Client: An isoleucine stands out in this site, a greasy side chain on a helical surface dotted with charges. The target is HxsD, a His-Xaa-Ser system protein from Alphaproteobacteria, and the design is an 82-residue minibinder.

Target sequence: MTNLGGGIVVDFAEGLFAPEAFKRAAYALMARASVTIEPKDGWISCRLAPVGEQDLAALEADFRREVLDQDLRISTERDTEGVRNLILGLAFSRVGSDG

Starting binder: SRAQELQAILISILIKMYEILSEIIFIEKKLALGLESPEESKAKGKRLRKLRREFRDLMREYDRNERELEELEEEEEEEENQ

This is the structural model for those sequences.
Amino acid sequence: MTNLGGGIVVDFAEGLFAPEAFKRAAYALMARASVTIEPKDGWISCRLAPVGEQDLAALEADFRREVLDQDLRISTERDTEGVRNLILGLAFSRVGSDG
Amino acid sequence: SRAQELQAILISILIKMYEILSEIIFIEKKLALGLESPEESKAKGKRLRKLRREFRDLMREYDRNERELEELEEEEEEEENQ
Repeated sequence: MTNLGGGIVVDFAEGLFAPEAFKRAAYALMARASVTIEPKDGWISCRLAPVGEQDLAALEADFRREVLDQDLRISTERDTEGVRNLILGLAFSRVGSDG
Repeated sequence: SRAQELQAILISILIKMYEILSEIIFIEKKLALGLESPEESKAKGKRLRKLRREFRDLMREYDRNERELEELEEEEEEEENQ
């Protein structure tokens, strides 16, 4: 953890998680921090600028957990894509046949 | 029409079942990592059992509504053939 005045920088090895996971994690925590995501010399550097209360250690821990959770969500979406497409196909077929 | 209502109900059940399946798989992936405390893992196990039960309940509801739709379509087909 790097403390830069009122915020922190959290670094991740490039390629460890899906790039979209960082964006989703940033969105999930937007009420607690403004997040800037930058590639940096083989790392993904995430700057967290807190909104309001300043427990920076908890914010970092929660952000790291959220990145993992969102990466797992992306993996789950990939694993269930076939089922989702089957359901959507059935929905379109039933609606179309009703006229 | 009743047939159109049933078809919409069937679609809504399928969407709910997909949402539950996605949550089940997500929780299973988290448990497989083994990074959580025993308390957190126990809570997720309890949640999995609840989600699996809800999925089975939706499957049964789907079957009931699908059967009603089939019976309605058979009745309409018989009336048309008279």

How do they meet?

Consultant: The structures and binding outcomes here all come from computation, and none is measured. The binder's first helix lies along the site. Its L14 and Y18 meet that isoleucine, target I87, while its F26, K29, K30 and L33 cover the target's stretch from L68 to D79.

Client: What does L14Y + F26E do to the binder?

Consultant: Predicted affinity falls sharply. Originally, L14 rests against target I87 and F26 against target D69, L72 and R73, but the variant cannot be placed reliably. A glutamate near D69 may be repelled, and tyrosine may crowd I87, though neither mutation can be blamed alone.

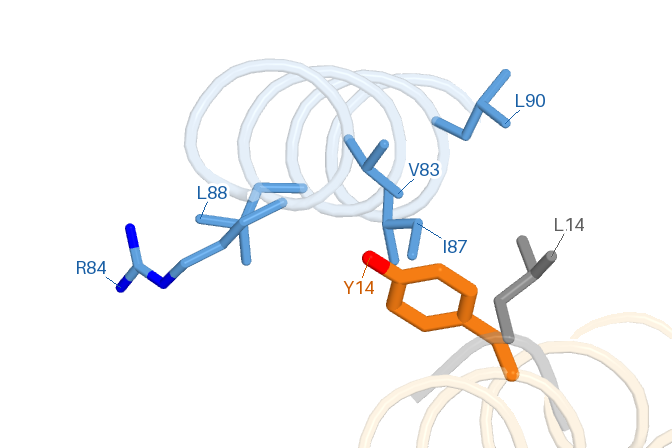
L14Y overlaid on the earlier pose near target V83, R84, I87, L88 and L90, with the old side chain gray, the new one orange and target residues blue. Throughout, dashed lines are the polar contacts of just the one model drawn; the text follows the consensus of the predictions, so the two can differ.

Client: What about K29L?

Consultant: It is predicted to be very harmful. Binder K29 lies against target S75 and T76, hydrogen-bonds to S75 and forms a salt bridge with D79. Leucine can make neither polar interaction, which may be why no dependable binding mode emerges.

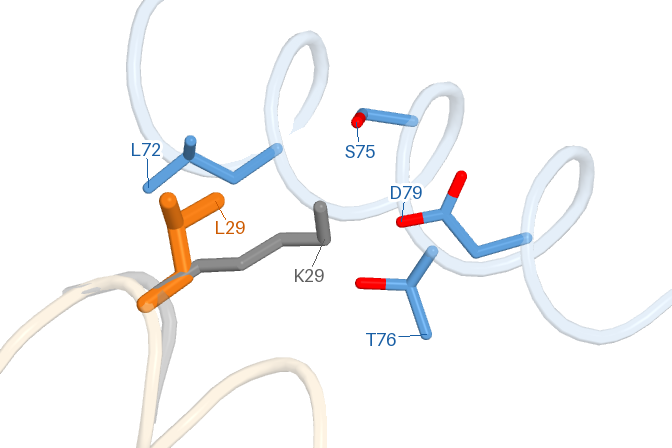
K29L overlaid on the earlier pose, with target L72, S75, T76 and D79.

Client: And L14F?

Consultant: It is far inferior to the starting design by the score. Phenylalanine keeps leucine's contact with target I87 and adds L90, while binder K29 gains target L72. These added contacts do not explain the drop.

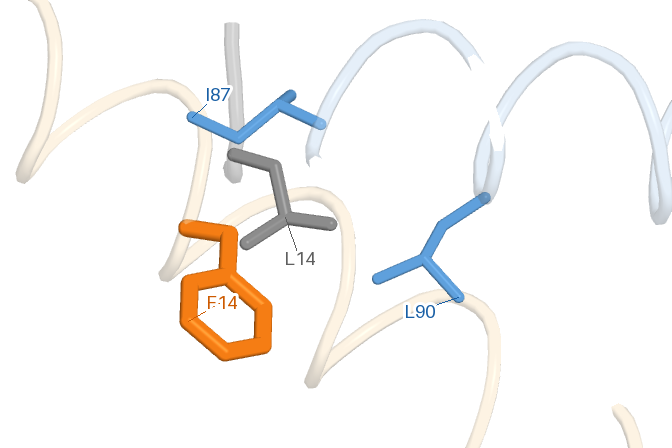
L14F beside target I87 and L90.

Client: How does Q7F fare?

Consultant: Predicted affinity rises, making this the best design so far. Binder Q7, early in the first helix, only grazes target R94, whereas F7 settles against both L90 and R94. The ring plausibly suits the leucine and the long arginine side chain. Binder E73 also gains a salt bridge to target R94. F7 is carried forward.

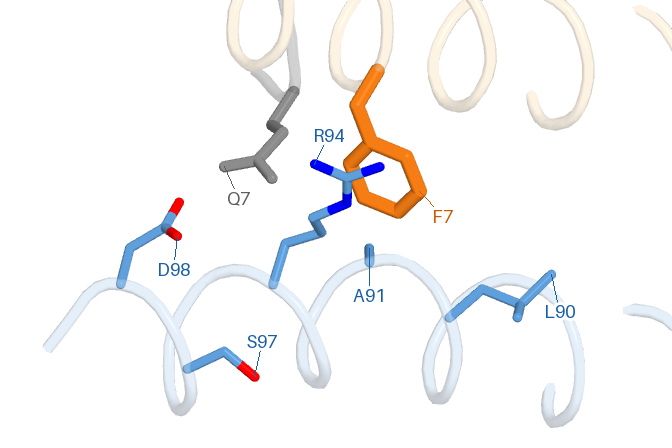
Q7F among target L90, A91, R94, S97 and D98.

Client: On that background, what happens with F26S?

Consultant: It is predicted to destabilize the complex severely. F26 spreads across target D69, L72 and R73, and with serine the binder has no convincing placement. As this is the only mutation, the ring looks like an anchor that a small polar group cannot replace.

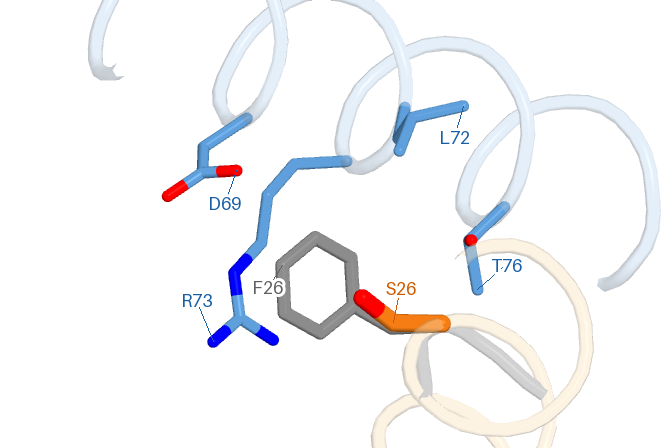
F26S overlaid on the earlier pose, with target D69, L72, R73 and T76.

Client: What about I15W + G45K?

Consultant: The pair is expected to help, and both mutations join F7 in the best design so far. Binder I15 hardly reaches target I87, but W15 lies against R84, I87 and L88. Position 45, in the binder's second helix, has no lasting target contact as either glycine or lysine. Tryptophan may bury more nonpolar surface, and lysine may steady the helix, but their contributions cannot be separated.

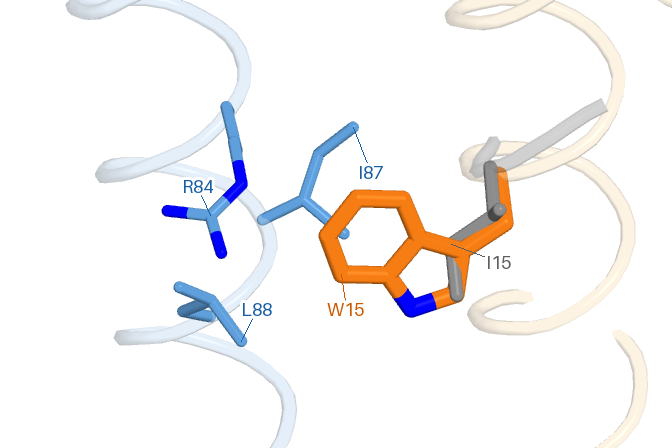
I15W beside target R84, I87 and L88.

Client: And I25R + F26L?

Consultant: That is expected to hurt badly. Binder I25 normally leans on target T76, beside the patch under F26, and the variant's position on the target is uncertain. Arginine may fit poorly there, or leucine may be a poor substitute for a flat ring, or both.

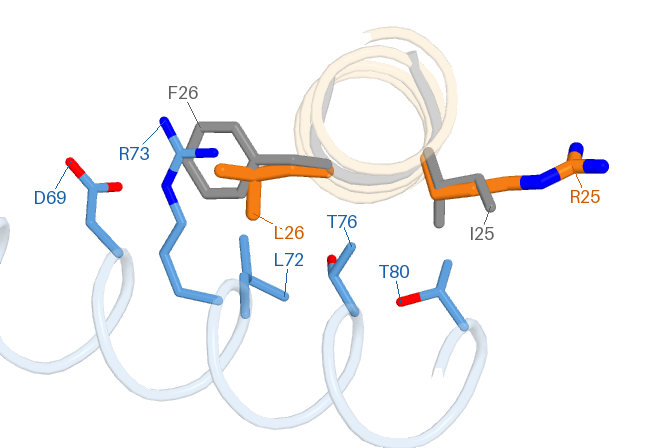
I25R + F26L overlaid on the earlier pose, with target D69, L72, R73, T76 and T80.

Client: What does K30M do?

Consultant: Predicted affinity falls a long way. Methionine preserves the lysine's contact with target L72 but gives up its salt bridge to D69. Elsewhere, binder E23 loses its bridge to target R73, and binder F7 loses a contact it has with target A91 in the best design so far. Nonpolar contact with L72 alone appears insufficient at position 30.

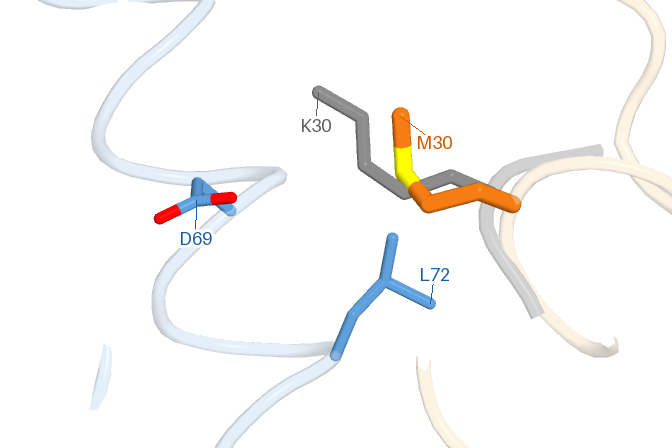
K30M beside target D69 and L72.

Client: How about E23Y + F26W?

Consultant: This variant is predicted to be very harmful. W26 hydrogen-bonds to the backbone of target D69 and covers L72, R73 and T76. However, Y23 makes no persistent contact where E23 pairs with target R73, and binder K30 loses its bridge to D69. The lost charge pairs may outweigh anything the larger ring offers, but tryptophan's own effect is unknown.

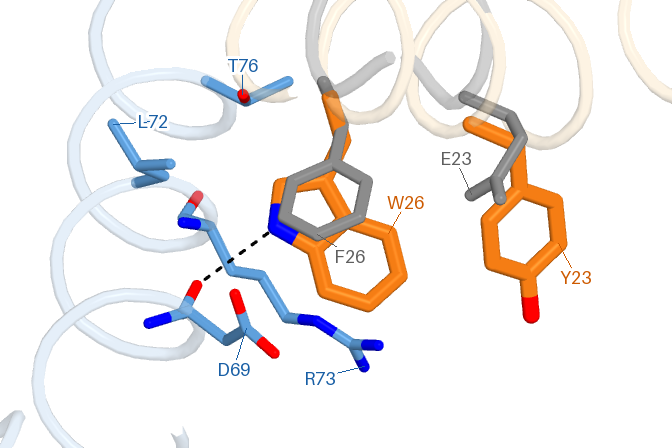
E23Y + F26W with target D69, L72, R73 and T76.

Client: And F26Y?

Consultant: It is predicted to be harmless, with no clear gain, so F26 stays. Tyrosine still sits against target L72 and R73, though no longer D69. Keeping a six-membered aromatic ring seems to preserve what matters here.

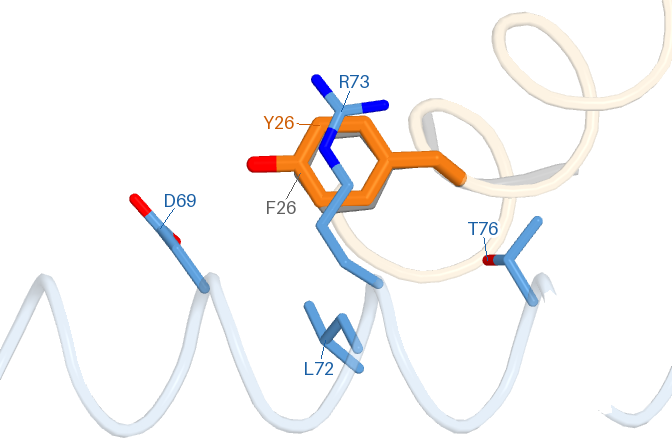
F26Y with target D69, L72, R73 and T76.

Client: What comes of K30W + L33F?

Consultant: Predicted affinity is about level, and neither mutation is kept. W30 trades the lysine's salt bridge to target D69 for a hydrogen bond, and spreads over target R65, L68, D69 and L72. F33 retains target L68 but drops L72. Binder F26 gains target T76 and binder E36 pairs with target R65, but binder K44 comes near that same positive charge, and binder E23 loses target R73. Gains and losses plausibly cancel.

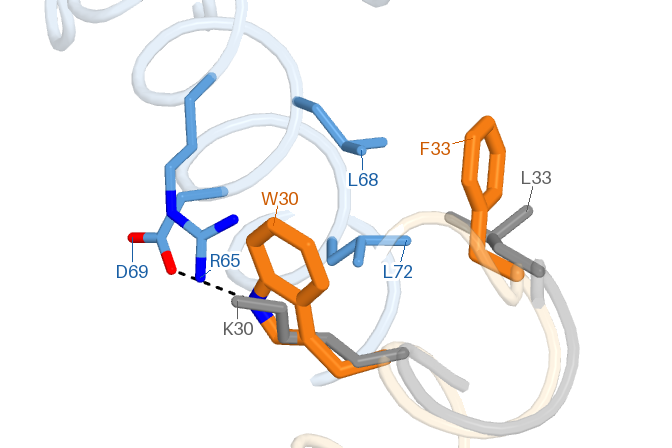
K30W + L33F with target R65, L68, D69 and L72.

Client: What about F26A?

Consultant: By the score, it is far inferior to the best design so far. A methyl group cannot span target D69, L72 and R73 as the ring does, and no trustworthy pose results. Alanine is nonpolar and favors helices, so the trouble it shares with serine is probably the missing ring.

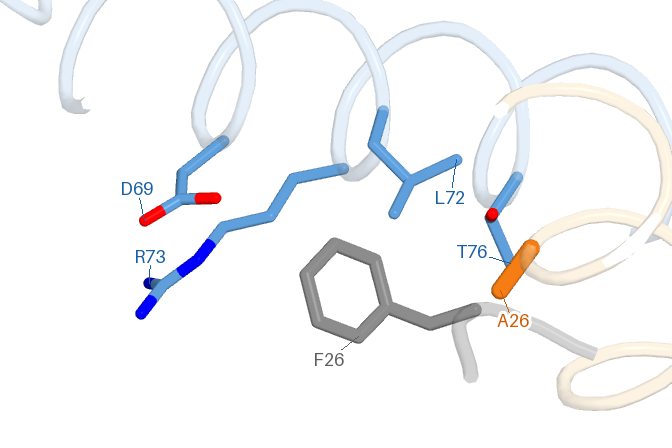
F26A overlaid on the earlier pose, with target D69, L72, R73 and T76.

Client: How does L14F fare with F7, W15 and K45 present?

Consultant: It is again expected to hurt. As before, the ring touches target I87 and L90 where leucine meets only I87. The contacts give no reason, but a loss on both backgrounds suggests that leucine's size or shape fits better.

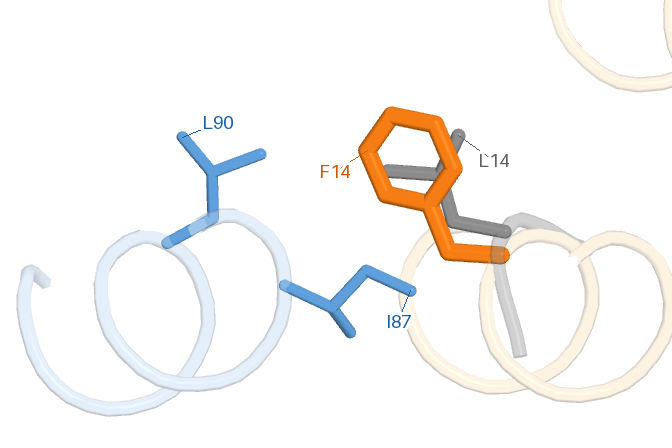
L14F with target I87 and L90.

Client: And K29M?

Consultant: It is predicted to destabilize the complex. Methionine keeps only target L72, losing lysine's contact with S75 and T76, including the hydrogen bond to S75, as well as the bridge to D79. Together with K29L, this suggests that the position needs the charged tip as well as the hydrocarbon stem.

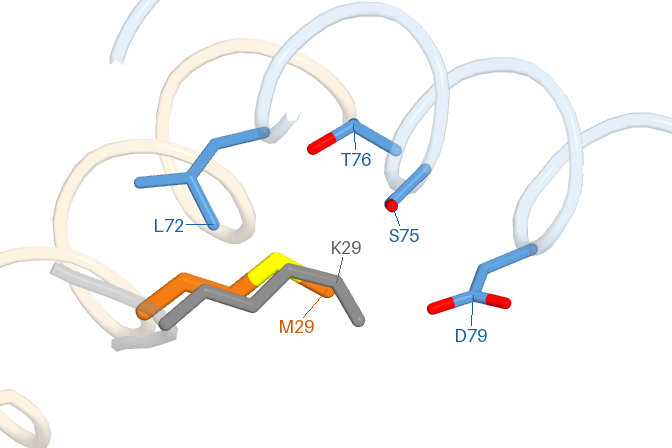
K29M with target L72, S75, T76 and D79.

Client: What does L14F + I25L give?

Consultant: Predicted affinity falls. F14 again adds target L90 to I87, while L25 only brushes target T76 and T80, where isoleucine sits firmly on T76. Since L14F is unfavorable alone, this says little about I25L.

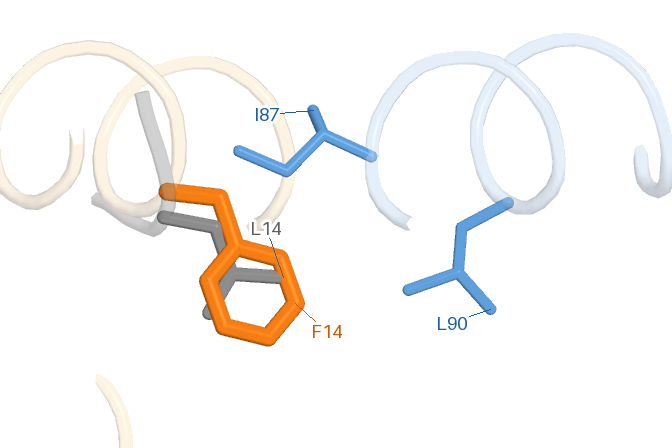
L14F next to target I87 and L90.

Client: How about F7M + L21V?

Consultant: The combination is predicted to be harmful. M7 keeps target R94 but lacks the ring's contact with A91, and V21 loses leucine's faint touch on target V83. Both mutations appear to thin the nonpolar contact, so either could be responsible.

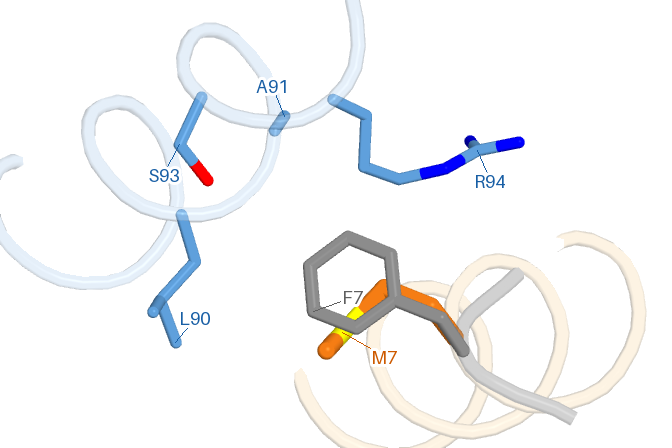
F7M with target L90, A91, S93 and R94.

Client: And Q4M?

Consultant: It is predicted to be neutral and is not adopted. In the best design so far, binder Q4 merely skims target D98, and M4 finds no regular partner. This edge of the interface probably contributes little.

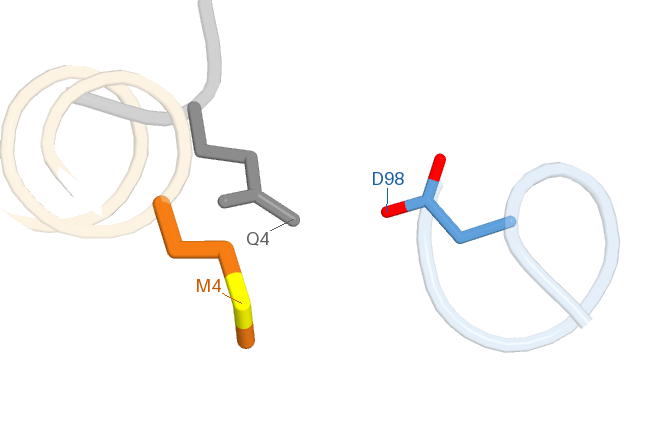
Q4M near target D98.

Client: Which design is best overall?

Consultant: The one carrying Q7F + I15W + G45K. It is far superior to the start by the score, and its interface is predicted with confidence.

Final binder: SRAQELFAILISILWKMYEILSEIIFIEKKLALGLESPEESKAKKKRLRKLRREFRDLMREYDRNERELEELEEEEEEEENQ

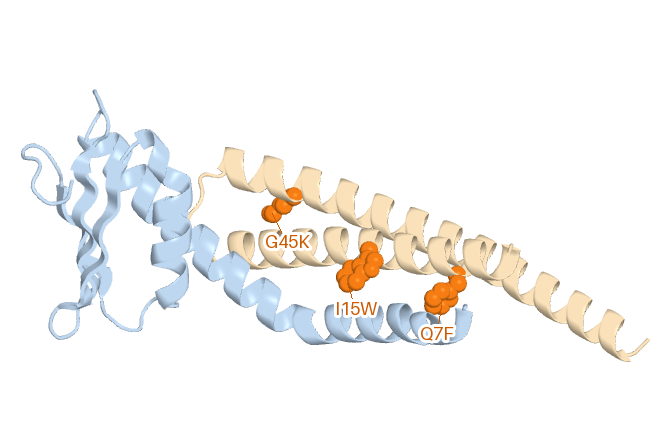
The whole final complex, with the target pale blue, the binder pale orange and side chains that differ from the start as orange spheres.

Client: So what does this target want from a binder?

Consultant: The predictions favor a helix that serves two different patches. Around target I87, L88, L90 and A91, they favor nonpolar side chains: binder F7, I11, L14 and W15, although the evidence for W15 comes jointly with K45. Binder Y18 covers target V83, R84 and I87 and hydrogen-bonds to T80, but no variant tests it or I11. Both improvements include a larger aromatic residue where the original scarcely reaches the target.

From target L68 to D79, the predictions favor a ring flanked by complementary charges. That means phenylalanine or tyrosine at binder position 26, over target L72 and R73, with binder K29 facing target S75 and D79, binder K30 facing target D69, and binder E23 facing target R73. Binder I25 and L33 add nonpolar contact alongside. The K30W + L33F variant suggests that some of these charge pairs can be exchanged for other contacts, though without gain.

The predictions argue against small residues at binder position 26, phenylalanine at 14, and aliphatic replacements for the lysines at 29 and 30. Position 14 also shows that touching more of the target does not by itself raise predicted affinity.